# Mutational analysis of a minibinder against YvdT

The target is the putative HTH-type transcriptional regulator YvdT from Bacillales.

Target sequence: MDKKQMIVQASIEAFKENGVHKATISDIVKRAGIAQGTFYLYFPSKWSLMPAIAEVMVAKTLDVVNENIDKSAPHKEQLQHIIHSIFEVARTYHDIQALIYAGLAATEHLKEWETVYAPIYEWLQQWLVEAQEAGFVRQGVKPEAVSKLMIGLIESAAEQIYLYDSDAEAHAEAQQHEVYELLQHALKN

Starting binder sequence: MTREELKEVLEKAKKQKREQLLSAMEEWENADDDDDDRAEELFYIMVVLAHIIIALHQAITYLDN

The two are predicted to dock like this:
């Protein structure tokens, strides 16, 4: 693992353990086993970390999706696996996801948003094409556009629960069900 | 209002919200570690501003097509 990757991983660990507000560059460099000056060679500020952290979080989301999805199951069940996986990541990482939104919105990198999220959009595009071939998703769906809409909806729904709902654990399963019902009706013929 | 005039209105709004977000981020970073309520309030303000900026950006991008 190169030093840049070590810094990003240490940052995620520091944010999880200390909270996004209390985590410091000093804590990050201690966890990474590097000098503070070395941190600044790679990242001028804590906010410049956000694109790299976002890439790691997209990859982690895909890892969880691939772990949970049963490709031999009907596509309606696979859709439930996808929704559940995104909620699972949000349950643990909602504060980091919110920090990513703020960091990306504050910078000139908003045009680059699609580049950072491209791996999960591409994965879901491929899933939608497969689901069209199997007859679950109607042929009128445009996978490139709809994959982005699906990710936006699912992530927004998870954010409502894990960032804003004071009783997230009691309401998360019902929210997942509502997202599933909305999406399966929008996608089916 | 023309499409170009609407775009200028949206770009001005986006710039103003980005300035507010940057100010909130600075205040959040400087918030006392012992003032969890203020830090949490600023964090939610940052999230709201981020969503507004993203929505404005998407609207501007739509007008360019």
């Amino acid at each position: 693992m190169d030093k840049k990757q070590m810094i990003v991983q240490a940052s995620i660990e520091a944010f999880k353990e200390n909270g996004v507000h209390k985590a410091t560059i000093s804590d990050i460099v201690k966890r990474a086993g590097i000098a503070q000056g070395t941190f600044y060679l790679y990242f001028p500020s804590k906010w410049s970390l956000m694109p790299a952290i976002a890439e790691v979080m997209v990859a982690k989301t895909l890892d969880v999706v691939n772990e949970n999805i049963d490709k031999s199951a009907p596509h309606k069940e696979q859709l439930q696996h996808i929704i559940h996986s995104i909620f699972e990541v949000a349950r643990t990482y909602h504060d980091i996801q919110a920090l990513i939104y703020a960091g990306l919105a504050a910078t000139e990198h908003l045009k680059e948003w699609e580049t950072v999220y491209a791996p999960i959009y591409e994965w879901l595009q491929q899933w939608l094409v497969e689901a069209q071939e199997a007859g679950f998703v109607r042929q009128g769906v445009k996978p490139e556009a709809v994959s982005k809409l699906m990710i936006g909806l699912i992530e927004s729904a998870a954010e409502q629960i894990y960032l804003y709902d004071s009783d997230a654990e009691a309401h998360a399963e019902a929210q997942q069900h509502e997202v599933y019902e909305l999406l399966q009706h929008a996608l089916k013929n | 209002m023309t499409r170009e005039e609407l775009k200028e209105v949206l770009e001005k709004a986006k710039k103003q919200k980005r300035e507010q977000l940057l100010s909130a981020m600075e205040e959040w970073e400087n918030a006392d570690d012992d003032d969890d309520d203020r830090a949490e309030e600023l964090f939610y303000i940052m999230v709201v501003l981020a969503h507004i900026i993203i929505a404005l950006h998407q609207a501007i991008t739509y007008l360019d097509n």

All structures and binding outcomes described here are computed, and none is measured.

## Step 1: D33N+A39I

With D33N+A39I, predicted binding is improved over the starting design. In the binder's loop, D33 only grazes target H21 and K22, whereas N33 hydrogen-bonds to H21 and rests against K22. The backbone of binder A31 also gains a hydrogen bond to that histidine. On helix 2, I39 keeps the alanine's contact with H21 using a larger hydrophobic side chain. Either mutation could account for the gain, and both are carried forward in the incumbent, the best design so far.

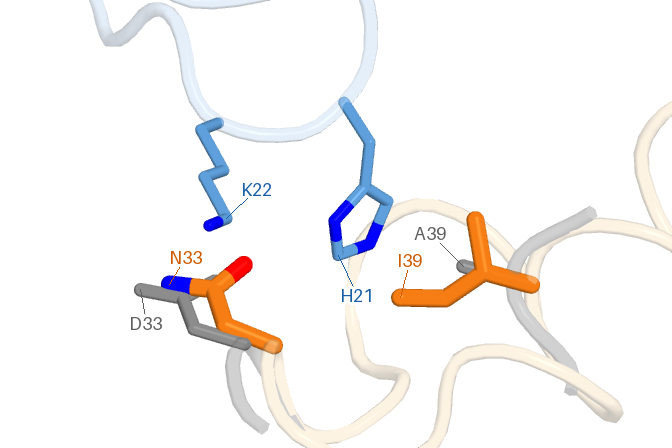
D33N+A39I beside target H21 and K22, with old side chains in gray, new ones in orange and target residues in blue. Each close-up shows one of several predicted models, with close polar atoms joined by dashes; the text goes by what most predictions agree on, which may be fewer bonds.

## Step 2: M46I

M46I is predicted to be deleterious. The methionine on helix 2 reaches target W47 and A102, while the shorter, β-branched isoleucine reaches only W47. Binder L21 also loses target A102, and binder E29 loses W47. New contacts elsewhere, including a salt bridge from binder D36 to target K22, apparently do not compensate, and M46 stays.

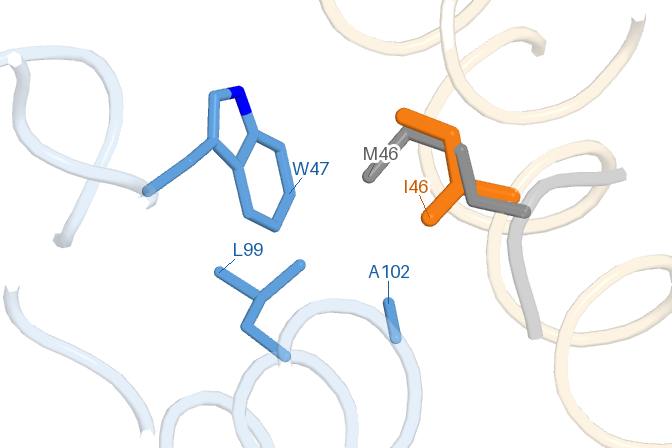
M46I with target W47, L99 and A102.

## Step 3: L22I+A50K

Computed binding goes down with L22I+A50K. Position 22 on helix 1 is marginal to target A106 with either side chain. On helix 2, K50 extends the alanine's contact with target Y101 to A102 and A105 and forms a salt bridge with E159. However, the hydrogen bonds from binder R18 to the target A106 backbone and from binder E29 to target W47 disappear. The long lysine may unsettle the neighboring interface, though its effect is not isolated. Neither mutation is kept.

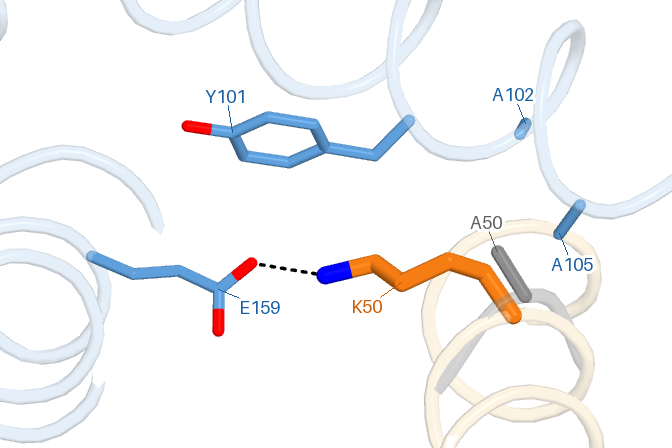
A50K with target Y101, A102, A105 and E159.

## Step 4: I53M

I53M reduces predicted binding. Both side chains lie against target A105 from helix 2, but in the mutant, binder L21 loses contact with target A102. The compact isoleucine may fit this spot better than a flexible methionine, and it is retained.

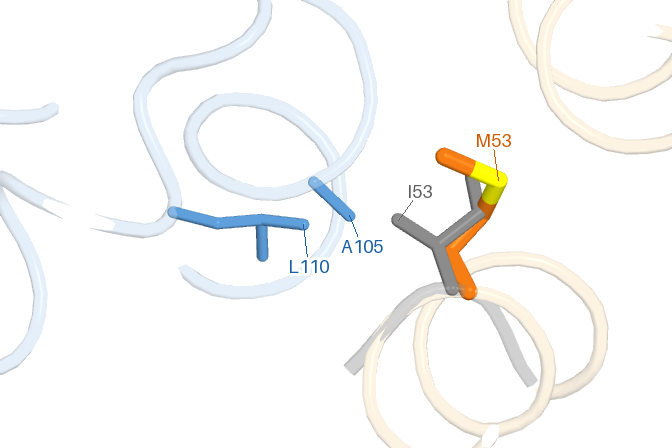
I53M with target A105 and L110.

## Step 5: I53D

I53D is predicted to be strongly deleterious and is discarded. The complex can no longer be modelled reliably, so there are no new contacts to compare. A plausible cause is that a carboxylate, which is costly to remove from water, replaces the hydrophobic surface covering target A105.

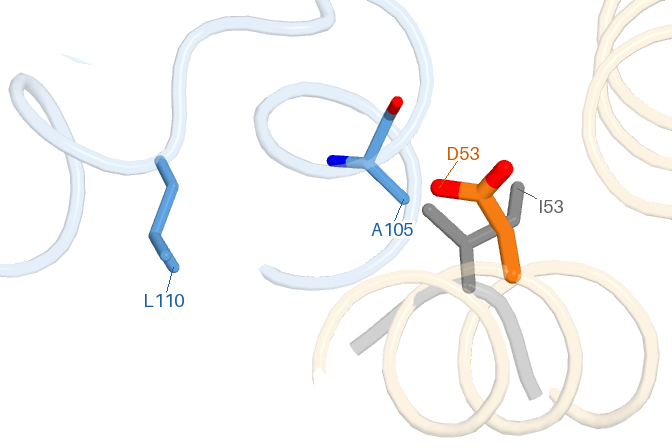
I53D with target A105 and L110.

## Step 6: N33T

Predicted binding is essentially unchanged by N33T. The threonine gives up the asparagine's hydrogen bond to target H21 and only brushes H21 and K22, while the backbone bond from binder A31 is also lost. These loop interactions therefore seem to contribute little. The incumbent keeps N33.

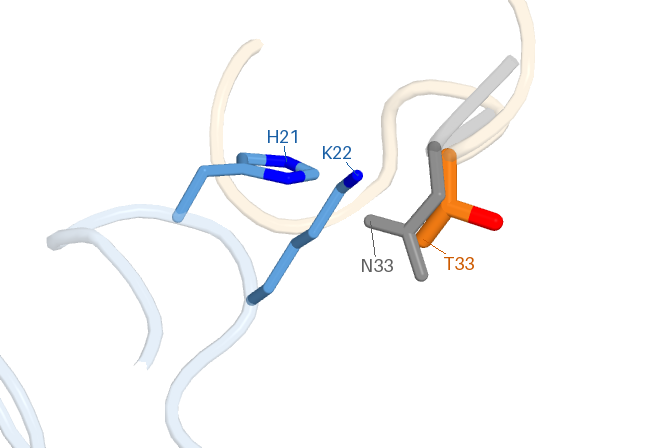
N33T with target H21 and K22.

## Step 7: L21Y

With L21Y, computed binding goes down sharply. The binder's leucine, on helix 1, nestles against target A102, A105 and A106, and the tyrosine variant yields no dependable placement on the target. A bulky, rigid ring probably cannot be accommodated where the helices approach so closely. L21 remains.

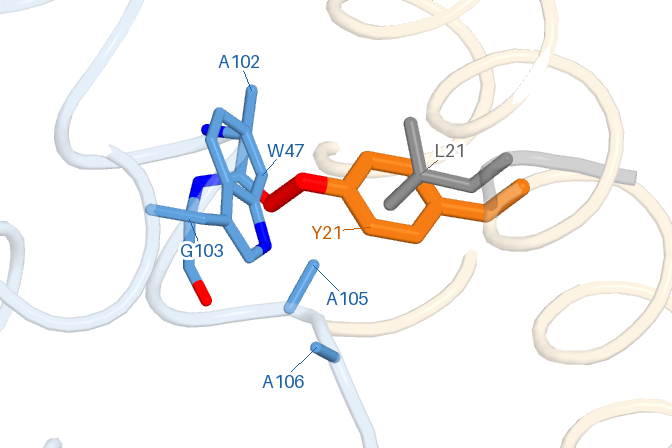
L21Y with target W47, A102, G103, A105 and A106.

## Step 8: R18Q+V47N

Predicted binding is greatly improved by R18Q+V47N. On helix 1, R18 hydrogen-bonds to the target A106 backbone and touches A106 and E108; the shorter Q18 bonds to the A105 backbone instead. On helix 2, N47 preserves the valine's contact with target L163 and adds hydrogen bonds to E159 and Y164. An amide plausibly suits this site because it satisfies polar groups that valine cannot.

Binder L22 also settles against target A106 and binder H51 fits more closely against target E159, although binder M46 loses A102. The credit cannot be divided between the mutations, and both enter the incumbent.

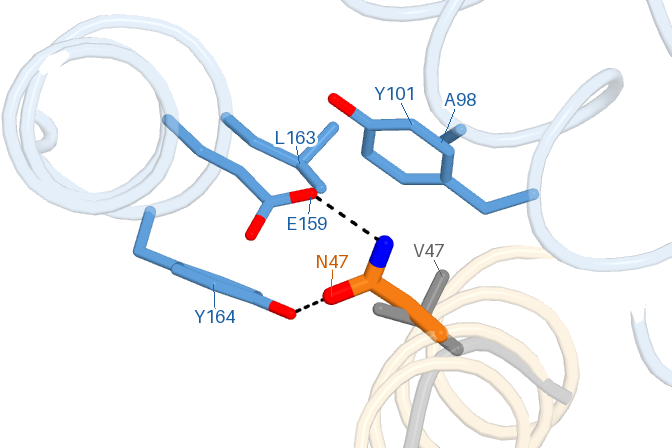
V47N with target A98, Y101, E159, L163 and Y164.

## Step 9: Q18A+I54E

Q18A+I54E greatly reduces predicted binding. Binder A18 cannot make the glutamine's hydrogen bond and has no lasting contact with the target. On helix 2, I54 lies against the aromatic target residues Y101 and W113, whereas E54 leaves them and only skims L110. Losing either the polar anchor or the hydrophobic cover could explain the result, and the pair is dropped.

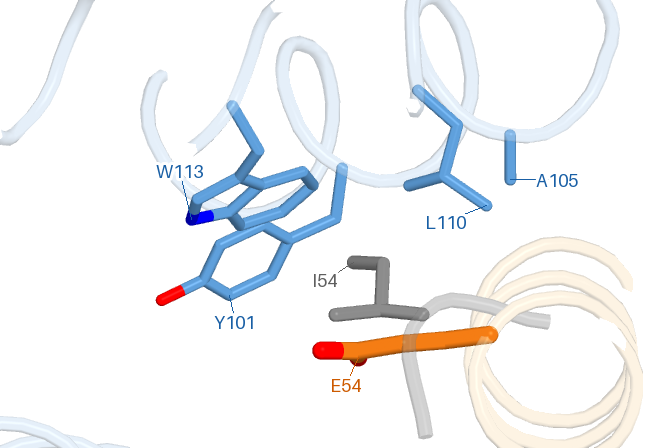
I54E with target Y101, A105, L110 and W113.

## Step 10: F43I+H51Y

The helix 2 pair F43I+H51Y is predicted to be highly deleterious. Binder F43 spans target V20, D95, A98 and L163, while the smaller isoleucine makes only glancing contact with A98, L163 and Y164. Binder Y51 retains the histidine's contact with target Y101 and its hydrogen bond to E159, and also reaches S156. The loss of the phenyl ring looks the likelier cause, but it is not tested alone. The incumbent stands.

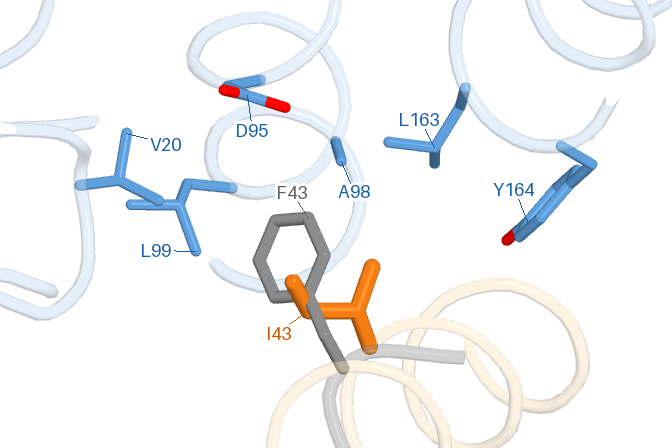
F43I with target V20, D95, A98, L99, L163 and Y164.

## Step 11: Q18N+I39T

Computed binding goes down steeply with Q18N+I39T. Binder N18, a methylene shorter than glutamine, touches target A106 but misses the hydrogen bond to the A105 backbone, and binder L22 loses A106. Binder T39 still meets target H21, with less hydrophobic surface than isoleucine. Either change may be responsible, and neither is adopted.

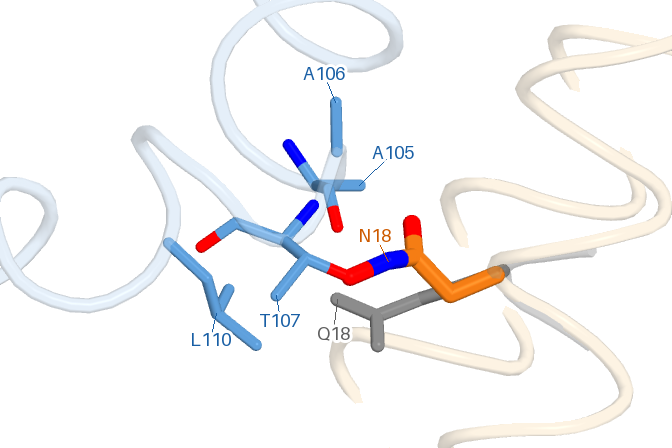
Q18N with target A105, A106, T107 and L110.

## Step 12: A31S

A31S is predicted to be neutral. This loop position hydrogen-bonds to target H21 through its backbone, which serine does just as alanine does. The added hydroxyl finds no target partner, and A31 is retained.

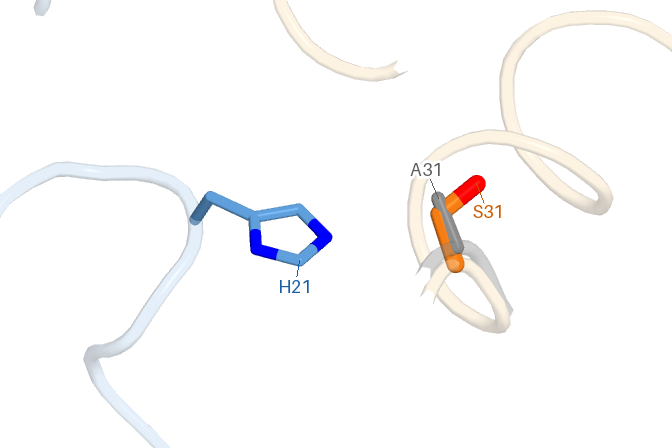
A31S with target H21.

## Step 13: L21K+A31G

L21K+A31G lowers predicted binding severely and is rejected. No trustworthy bound arrangement emerges. Lysine would put a charge where the binder's leucine covers target A102, A105 and A106, while glycine may loosen the loop beside target H21. The result with L21Y makes position 21 the stronger suspect, without excluding the glycine.

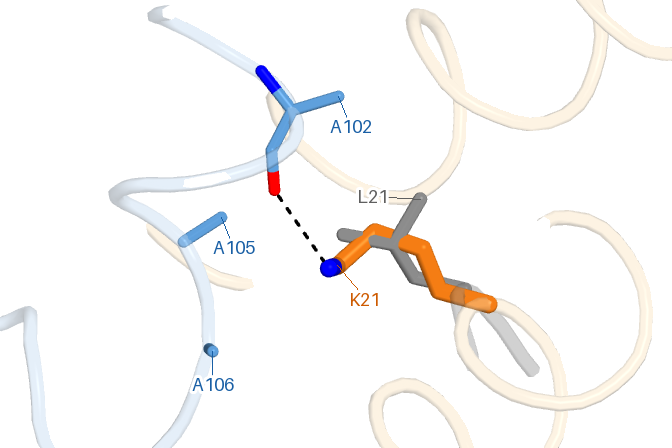
L21K with target A102, A105 and A106.

## Step 14: A50L+I53T

With A50L+I53T, predicted binding is much reduced. Binder L50 adds target A102 to its contact with Y101, and the more polar T53 still meets target A105. Meanwhile, binder N47 loses its hydrogen bond to target E159 and binder H51 loses Y101. The leucine may crowd these neighbors, or the threonine may cover A105 poorly. Both mutations are set aside.

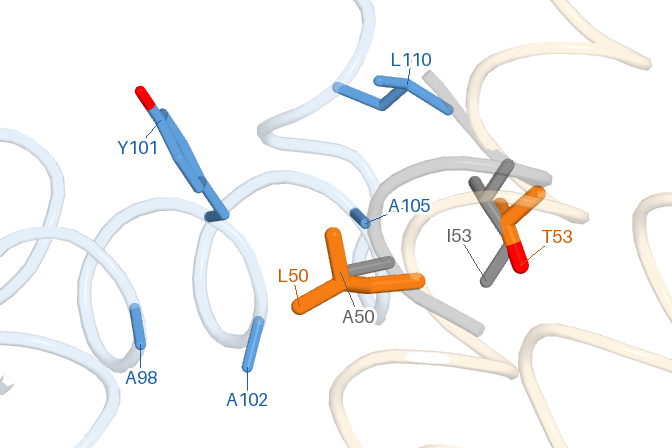
A50L+I53T with target A98, Y101, A102, A105 and L110.

## Step 15: A31L+A50M

A31L+A50M is predicted to be strongly deleterious, so the incumbent is unaltered. Binder L31 preserves the backbone bond to target H21. Binder M50 reaches beyond target Y101 to A102 and A105, but binder H51 again loses Y101. Every enlargement of position 50 so far touches more of the target yet fares worse. This suggests that space is limited, although each comes with a second mutation.

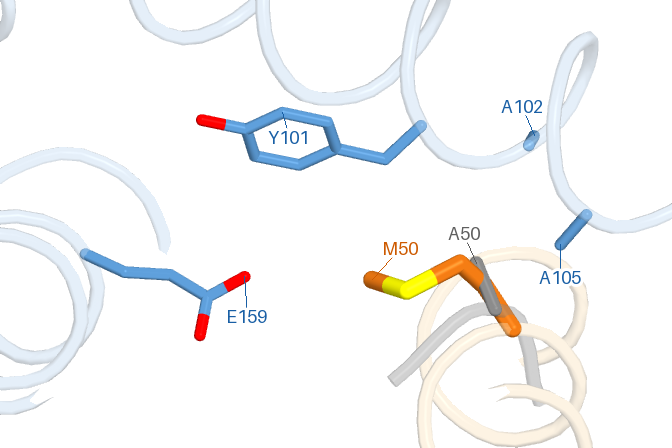
A50M with target Y101, A102, A105 and E159.

## Step 16: L56K

Computed binding goes up with L56K. Neither side chain at this helix 2 position makes persistent contact with the target, so direct contacts do not explain the gain. Farther along the helix, binder Y44 gains contact with target L163 and a hydrogen bond to its backbone. Lysine may also suit a position outside the interface better than leucine does. The mutation is kept.

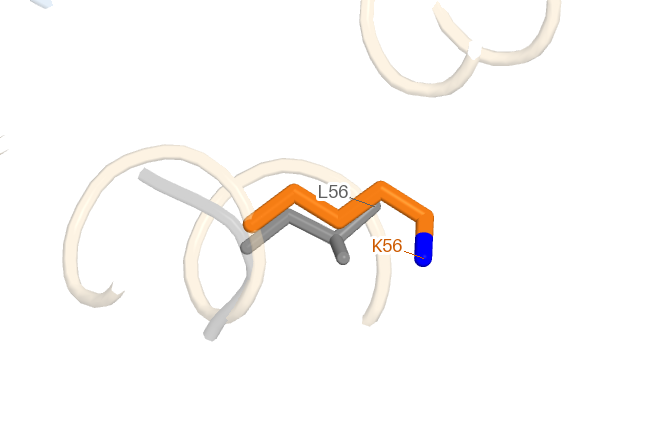
L56K, with no target residue close enough to be drawn.

## The final design and the target's preferences

The best design overall carries R18Q+D33N+A39I+V47N+L56K. Its predicted binding is greatly improved over the start, and its interface is modelled with confidence.

Final binder sequence: MTREELKEVLEKAKKQKQEQLLSAMEEWENADNDDDDRIEELFYIMNVLAHIIIAKHQAITYLDN

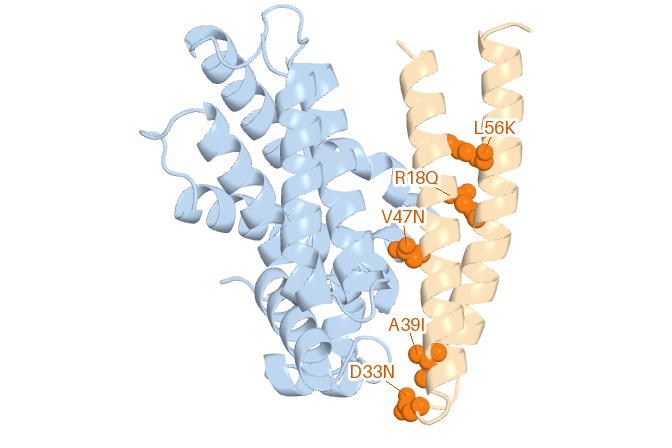
The final complex, with the target in pale blue, the binder in pale orange and the side chains that differ from the start as orange spheres.

The predictions favor close-fitting hydrophobic side chains along the target's A102, A105 and A106 surface and at W47. Single mutations support leucine at binder position 21, methionine at 46 and isoleucine at 53. Paired mutations suggest, less firmly, phenylalanine at 43 against target V20, A98 and L163, isoleucine at 54 against Y101 and W113, isoleucine at 39 against H21, and a small alanine at 50. Binder M25, W28 and E29 also meet target W47 but remain untested.

The favored polar pairing is glutamine at binder position 18, reaching the target A105 backbone, with asparagine at 47, bonding to target E159 and Y164. Lysine is preferred to leucine at 56, and the loop tolerates serine at 31 or threonine at 33. The predictions disfavor an aromatic ring at 21 and an acidic side chain at 53. They probably also disfavor charge at 21 or 54 and bulk at 50, even where that bulk adds contacts.